The target is a bacterial DUF2924 domain-containing protein, possibly just one domain of it.

Target sequence: MKPGTRLVREWKQQVHTVEVDTEGYQYKGTRYDSLSEIARLITGTRWSGPLFFGVKAKQSRQSTETQ

Starting nanobody, numbered sequentially along the chain: QVQLVESGGGLVQAGGSLRLSCAVSGRSSSNAIMGWFRQAPGKEREFVATIIVRYGTALYADSVKGRFTISRDTAKNMVFLQMNSLKIEDTALYYCAVMYLDDDDDDYSDSGYDYWGQGTQVTVSS

Here is the predicted structure of the unmutated complex.
């Protein structure tokens, strides 16, 4: 993904924003190495971060919340 | 074997404070997410607070924001829940839980936290 990309997902009526930079993913003022760590923190389940934030889609499921 | 033991529960008057502790044994929590959950009689277990231990980032249920603070002591393998301005509706059995972050996960998974404690009772009276 390009640096400066912003990933947005709503979960249980809260909006979560991740900014992609050259060194990782920024979420709530902290840099993470993995989207999956962020998704697991948000959901309390072992979601794949790329699936949760819609940067990796399966044919039977669209995981972005951009509607 | 991993075990979680909660402590610090008790009886407190509304407006008071309690501090819950969770000790994790058998495995370091340094690469883990720790959470606090609660269940009142007749209700489903609900999320209270969570922290990703390595980074210290915390999330809270809306019902406890501004009143509860989750923190950790990585050296002691412990997580804490400071509960201030307690209300009668905070009365519940409070559980600590841990999710280890070692798994590769390319698909949605409905598996949750790996290990749970037995719970510690918090009772808030008027």
């Amino acid at each position: 993904m390009k640096p400066g990309t912003r990933l947005v997902r709503e979960w249980k009526q809260q909006v979560h924003t991740v900014e992609v930079d050259t060194e990782g993913y920024q979420y709530k003022g902290t840099r993470y190495d993995s989207l999956s760590e962020i998704a697991r923190l948000i959901t309390g389940t072992r979601w794949s971060g790329p699936l949760f934030f819609g940067v990796k889609a399966k044919q039977s499921r669209q995981s972005t919340e951009t509607q | 074997q991993v075990q979680l033991v909660e402590s610090g529960g008790g009886l407190v008057q509304a407006g008071g404070s309690l501090r819950l502790s969770c000790a994790v044994s058998g495995r370091s929590s340094s690469n883990a997410i720790m959470g606090w959950f609660r269940q009142a009689p007749g209700k489903e277990r609900e999320f209270v607070a969570t922290i990703i231990v390595r980074y210290g980032t915390a999330l809270y249920a809306d019902s406890v924001k501004g009143r509860f603070t989750i923190s950790r002591d990585t050296a002691k393998n412990m997580v804490f829940l400071q509960m201030n301005s307690l209300k009668i509706e905070d009365t519940a059995l409070y559980y600590c839980a841990v999710m280890y972050l070692d798994d590769d996960d390319d698909d949605y998974s409905d598996s949750g936290y790996d290990y749970w404690g037995q719970g510690t009772q918090v009772t808030v009276s008027s």

All structures and binding outcomes here are computed predictions, and none has been measured in an experiment.

## Variant 1: I52F

The binder's I52, in the CDR2 loop, rests against the target's Y32 and L41. The prediction for I52F: probably a neutral change. Phenylalanine keeps both contacts and reaches the target's E37, while the binder's M99 loses touch with the target's R40. Gain and loss may cancel, and the starting design remains the running best.

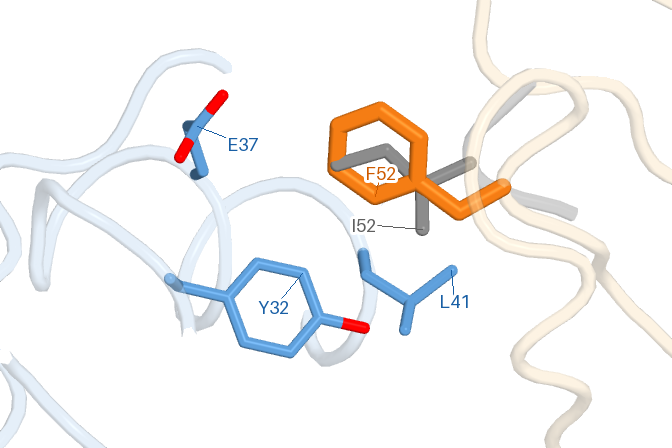
I52F, with the old side chain in gray, the new one in orange and the target's Y32, E37 and L41 in blue. Here and below, any dashes link polar atoms that lie close in one sampled model; only those that persist from model to model count as bonds in the text.

## Variant 2: I33R

In CDR1, I33 lies against the target's R40 and L41. With I33R, the binder's predicted hold on the target loosens. The variant has no reliable pose to inspect, but a positive charge would plausibly be unwelcome beside that target arginine. I33 stays.

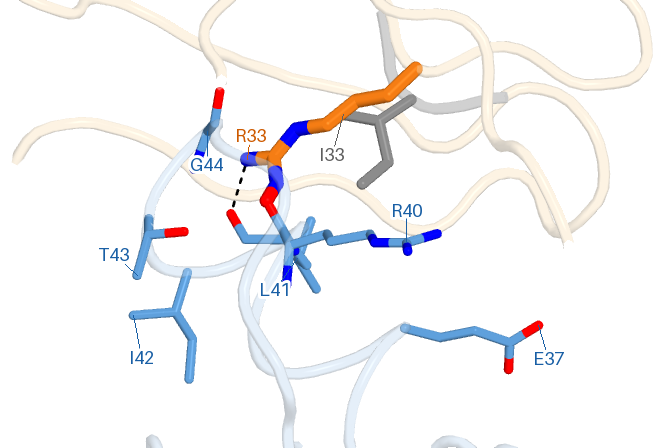
I33R, with the target's E37 and R40 through G44.

## Variant 3: M99W

M99, in CDR3, fits against the target's R40, G44, T45 and R46. What M99W does to predicted binding is weaken it. The complex cannot be placed with confidence, though a rigid indole may be too bulky where flexible methionine fits. The edit is dropped.

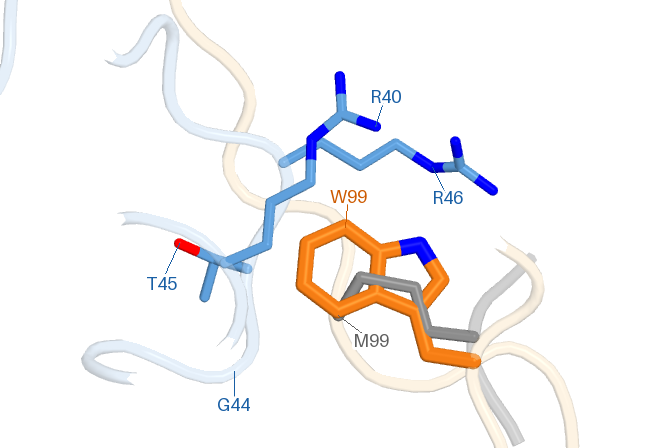
M99W, with the target's R40, G44, T45 and R46.

## Variant 4: D114N

D114, late in CDR3, forms a salt bridge with the target's R46, and D114N removes its charge. The computed verdict: probably neutral. Asparagine hydrogen-bonds to the same arginine, which suggests that a polar partner is enough here. The running best keeps D114.

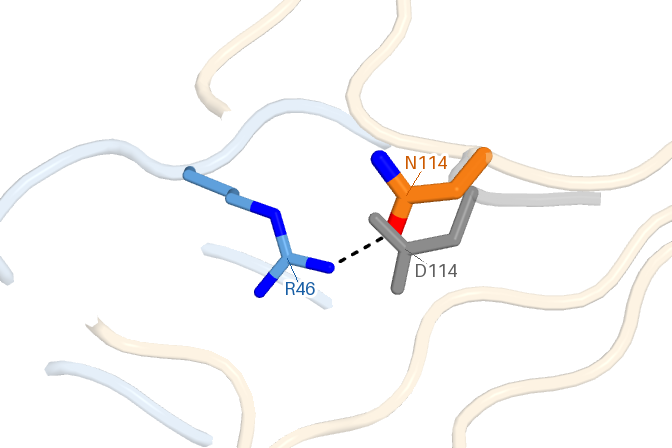
D114N beside the target's R46.

## Variant 5: I52D

I52D puts a short, acidic side chain where CDR2's isoleucine touches the target's Y32 and L41. With this edit, the modelled hold tightens. Aspartate keeps both contacts and adds a hydrogen bond to the tyrosine. A carboxylate is a good acceptor for a tyrosine hydroxyl, which may explain the gain. This variant becomes the running best.

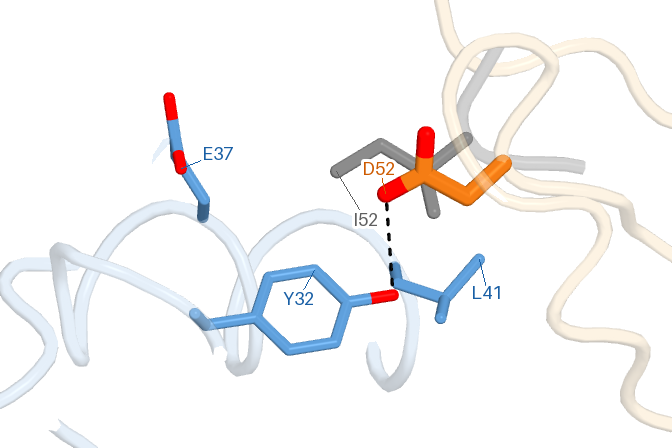
I52D among the target's Y32, E37 and L41.

## Variant 6: S109P

In the running best, CDR3's S109 has no consistent contact with the target. What S109P does to computed binding is strengthen it. Proline finds no steady partner either, but the binder's L101 now meets the target's E37, and the binder's D52 sits near that same acid despite their like charges. Proline restricts the backbone, so it may favor a useful loop shape. S109P is carried forward with I52D.

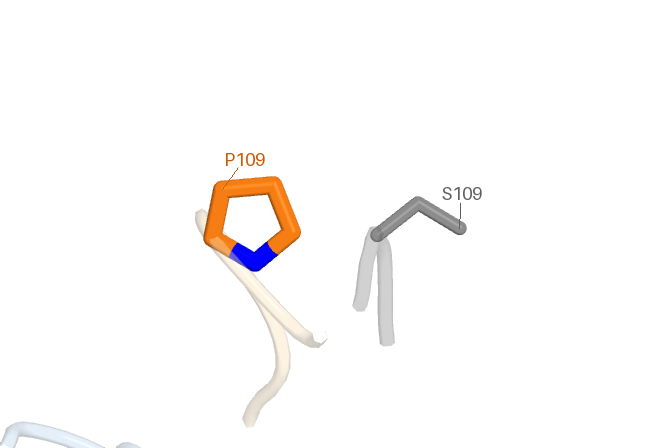
S109P, with the previous binder laid onto the new pose.

## Variant 7: D52Y

The binder's D52 hydrogen-bonds to the target's Y32, touches its L41 and sits near its E37. The prediction for D52Y: probably a much worse binder. The new tyrosine contacts all three, but hydrogen-bonds to E37 instead of Y32. The target's E37 also loses a salt bridge with the binder's R54 and contact with the binder's L101, so the ring may displace useful neighbors. D52 stays.

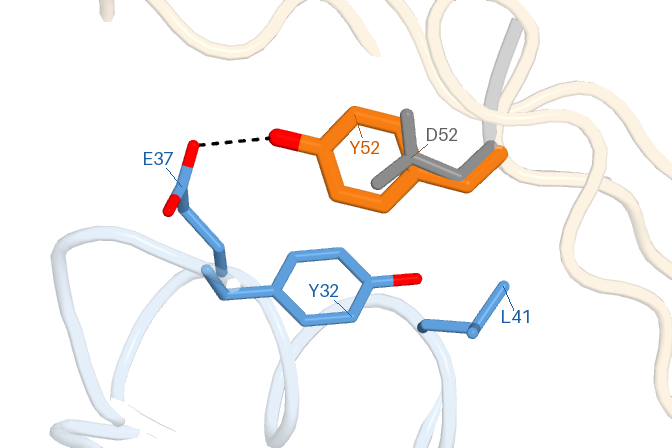
D52Y, with the target's Y32, E37 and L41.

## Variant 8: D105Q

D105, in CDR3, makes a salt bridge with the target's R40. With D105Q, the predicted hold is essentially unchanged. Glutamine has no lasting contact with the target, so the bridge seems to contribute little in this design. The edit is not kept.

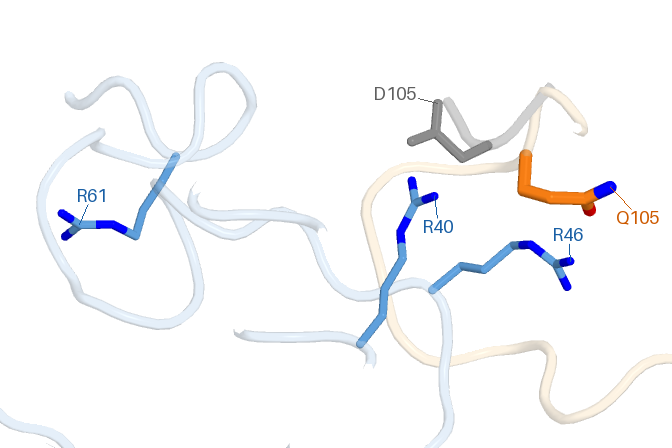
D105Q, with the target's R40, R46 and R61.

## Variant 9: Y113L

The binder's Y113, in CDR3, lies against the target's G44. What Y113L does to modelled binding is weaken it sharply, and no dependable pose emerges. Glycine leaves its backbone exposed, and a flat ring may cover that surface better than branched leucine can. Y113 is retained.

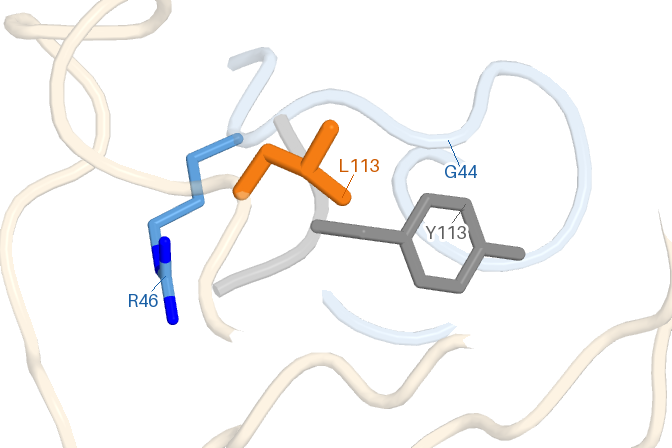
Y113L laid onto the earlier pose, with the target's G44 and R46.

## Variant 10: G112L

Next door, the binder's G112 uses its backbone to hydrogen-bond to the target's R46. The computed verdict on G112L: probably a far weaker binder. That bond is gone, and leucine only grazes the target's T43, G44 and T45. The loop may need glycine's small size or backbone freedom, and the running best keeps it.

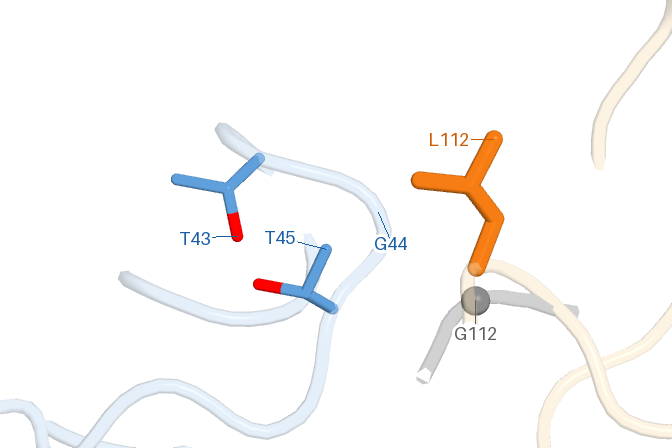
G112L near the target's T43, G44 and T45.

## Variant 11: I51K

I51, in CDR2, only brushes the target's L41. With I51K, the predicted hold loosens. Lysine's contact is just as faint, although the binder's R54 and Y55 gain polar contacts with the target's D33, and the binder's S111 gains one with the target's R46. These gains do not explain the decline, and the edit is dropped.

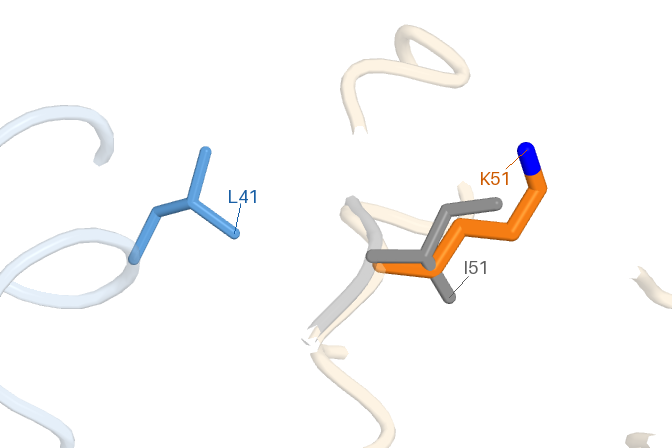
I51K, with the target's L41.

## Variant 12: D105N

D105N swaps the CDR3 acid that pairs with the target's R40 for an amide of similar size. What it does to predicted binding is leave it about as it is. Asparagine merely skims the target's R40 and R46, again suggesting that this salt bridge is dispensable. The running best is unchanged.

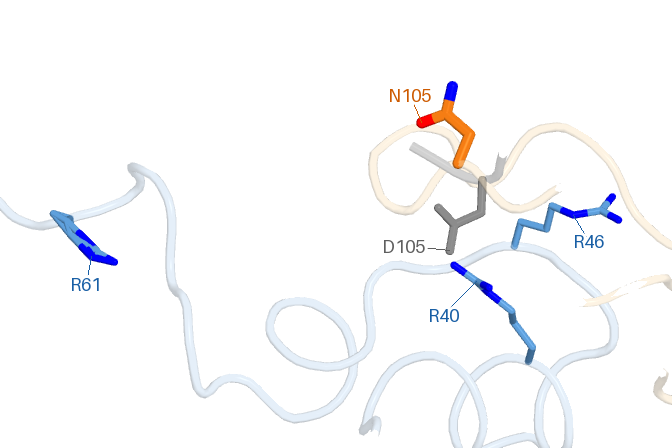
D105N, with the target's R40, R46 and R61.

## Variant 13: S111Y

CDR3's S111 makes only glancing contact with the target's G44, T45 and R46. The prediction for S111Y: probably a worse binder. The tyrosine's backbone hydrogen-bonds to the backbone of the target's R46, which does not account for the loss. Perhaps the ring is hard for the loop to accommodate. S111 stays.

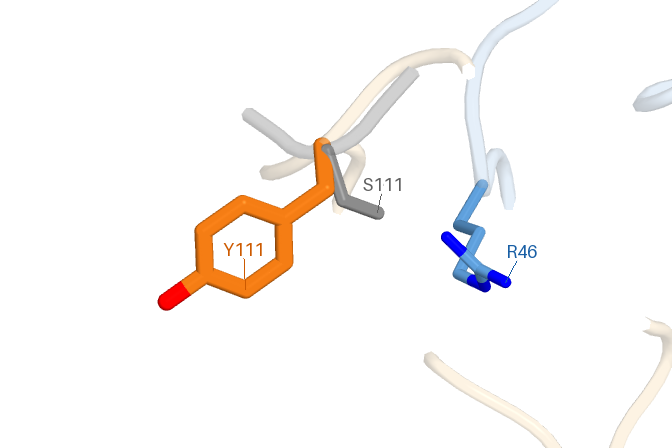
S111Y beside the target's R46.

## Variant 14: D52L

D52L replaces the CDR2 aspartate that hydrogen-bonds to the target's Y32 and touches its L41. With this edit, the computed hold loosens greatly. Leucine contacts the target's Y32, E37 and L41, but its side chain cannot hydrogen-bond. As with D52Y, the binder's R54 and L101 let go of the target's E37. Nonpolar contact seems a poor substitute for this network, so D52 remains.

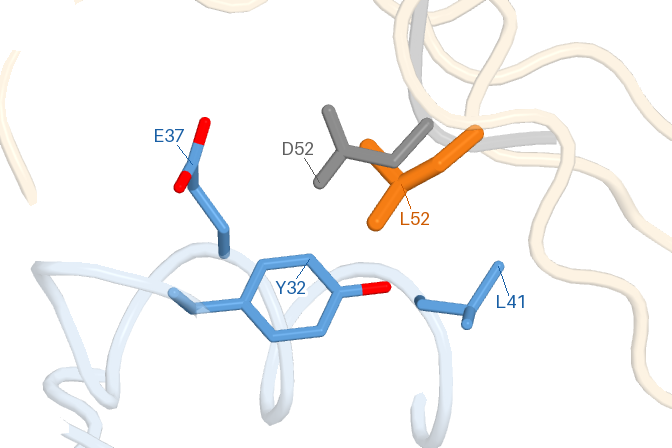
D52L among the target's Y32, E37 and L41.

## Variant 15: Y100F

Y100, in CDR3, hydrogen-bonds through its backbone to the target's R46. Y100F, which removes the ring's hydroxyl, leaves predicted binding much as it is. Phenylalanine makes the same backbone bond, probably the reason the hydroxyl is not missed. The running best keeps Y100.

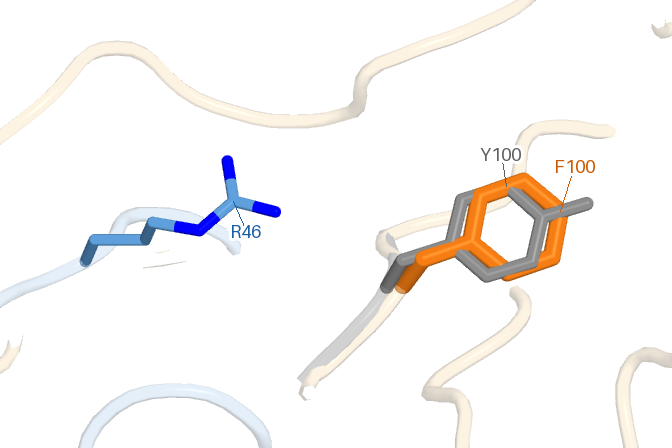
Y100F, with the target's R46.

## Variant 16: T57W

CDR2's T57 nestles against the target's Y27, K28 and L41 and hydrogen-bonds to its Y32. The computed verdict on T57W: probably a much worse binder. No trustworthy pose results. Tryptophan likely overfills a site that suits a small side chain with a hydroxyl, and the edit is discarded.

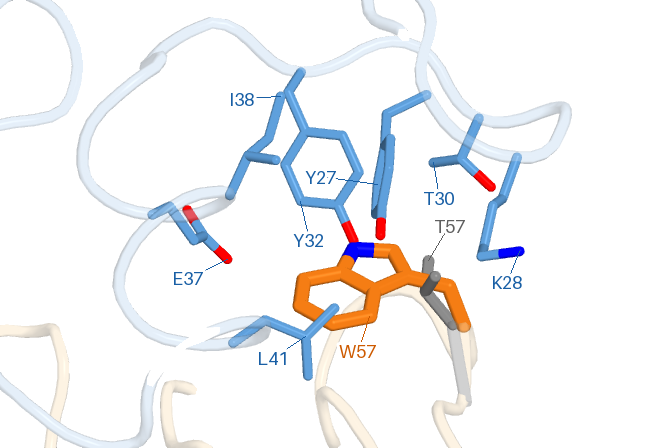
T57W laid onto the earlier pose, with target residues including Y27, K28, Y32 and L41.

## Variant 17: D106Y

D106, in CDR3's run of aspartates, has no steady partner on the target. With D106Y, the predicted hold tightens. The tyrosine forms backbone-to-backbone hydrogen bonds with the target's R46 and S48. The binder's D110 also gains a salt bridge and a hydrogen bond with that arginine, while the binder's D52 loses its packing against the target's Y32 but keeps the hydrogen bond. Since the tyrosine bonds through its backbone, the benefit may come from a reshaped loop. This variant becomes the running best.

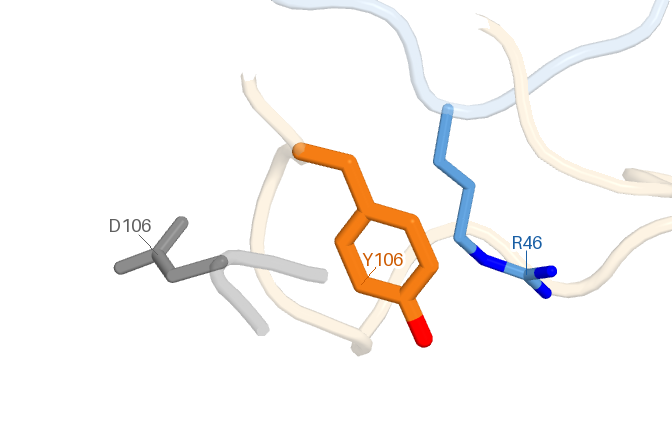
D106Y and the target's R46, with the previous binder laid onto the new pose.

## Variant 18: D52S

The binder's D52 still hydrogen-bonds to the target's Y32, touches its L41 and lies near its E37. What D52S does to modelled binding is weaken it. Serine keeps only the leucine contact and may be too short to reach the tyrosine. The binder's Y100 and Y106 gain contacts with the target's R40 and R46, respectively, but neither these nor removing the like charge seems to compensate. D52 stays.

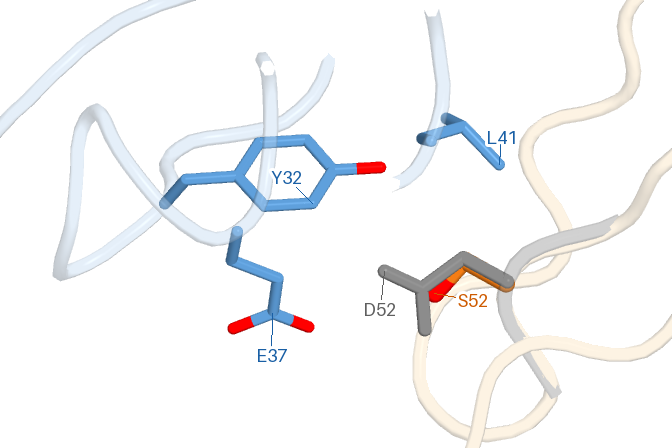
D52S, with the target's Y32, E37 and L41.

## Variant 19: L59Q

L59, in CDR2, sits against the target's H16, K28, L41 and I42. The prediction for L59Q: probably a far weaker binder. The pose becomes uncertain, but a polar amide is likely a poor match for this largely nonpolar contact. The edit is dropped.

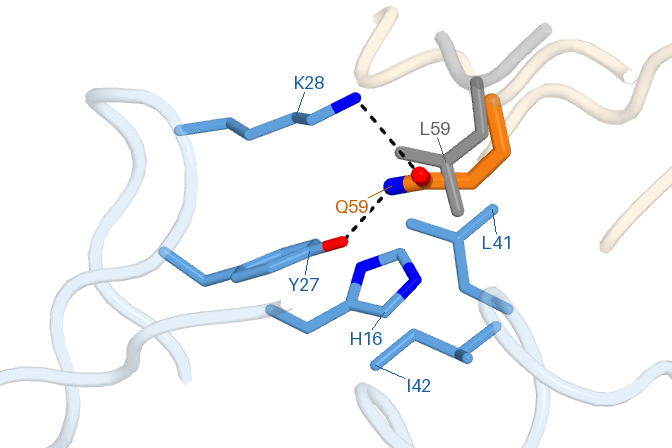
L59Q, with the target's H16, Y27, K28, L41 and I42.

## The final design

The best design overall carries I52D, S109P and D106Y. It is predicted to bind far better than the starting nanobody, with moderate confidence in the modelled interface.

Final sequence: QVQLVESGGGLVQAGGSLRLSCAVSGRSSSNAIMGWFRQAPGKEREFVATIDVRYGTALYADSVKGRFTISRDTAKNMVFLQMNSLKIEDTALYYCAVMYLDDDDYDYPDSGYDYWGQGTQVTVSS

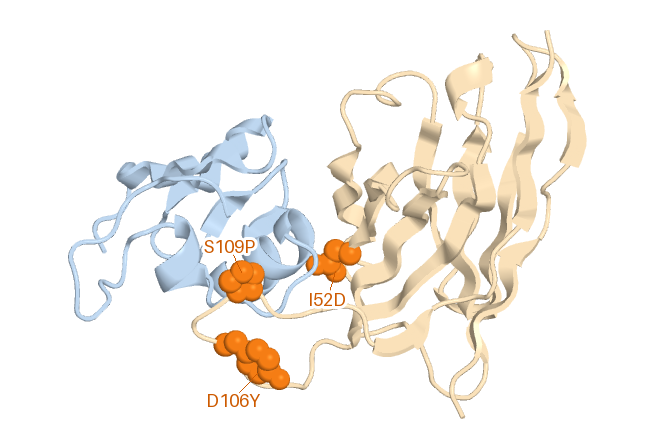
The final complex, with the target in pale blue, the binder in pale orange and the changed side chains as orange spheres.

## What this target wants from a binder

Around the target's Y32 and L41, the predictions favor nonpolar side chains at binder positions 33 and 59, and compact hydrogen-bonding ones at 52 and 57. Aspartate is the best residue tried at 52, even with the target's E37 nearby, perhaps because the binder's R54 pairs with that glutamate.

Along the target's G44 to S48, and especially at its R46, they favor a CDR3 that offers backbone hydrogen bonds and acidic partners such as D103 and D110. That loop does best with flexible methionine at 99, glycine at 112 and an aromatic ring at 113. Tyrosine at 106 and proline at 109 help, possibly by shaping it. Individually, the binder's charges at 105 and 114 and its hydroxyl at 100 appear optional in the designs where they were changed.

The predictions argue against extra bulk at binder positions 57, 99, 111 and 112, positive charge at 33 or 51, a polar amide at 59, leucine at 113, and giving up the aspartate at 52.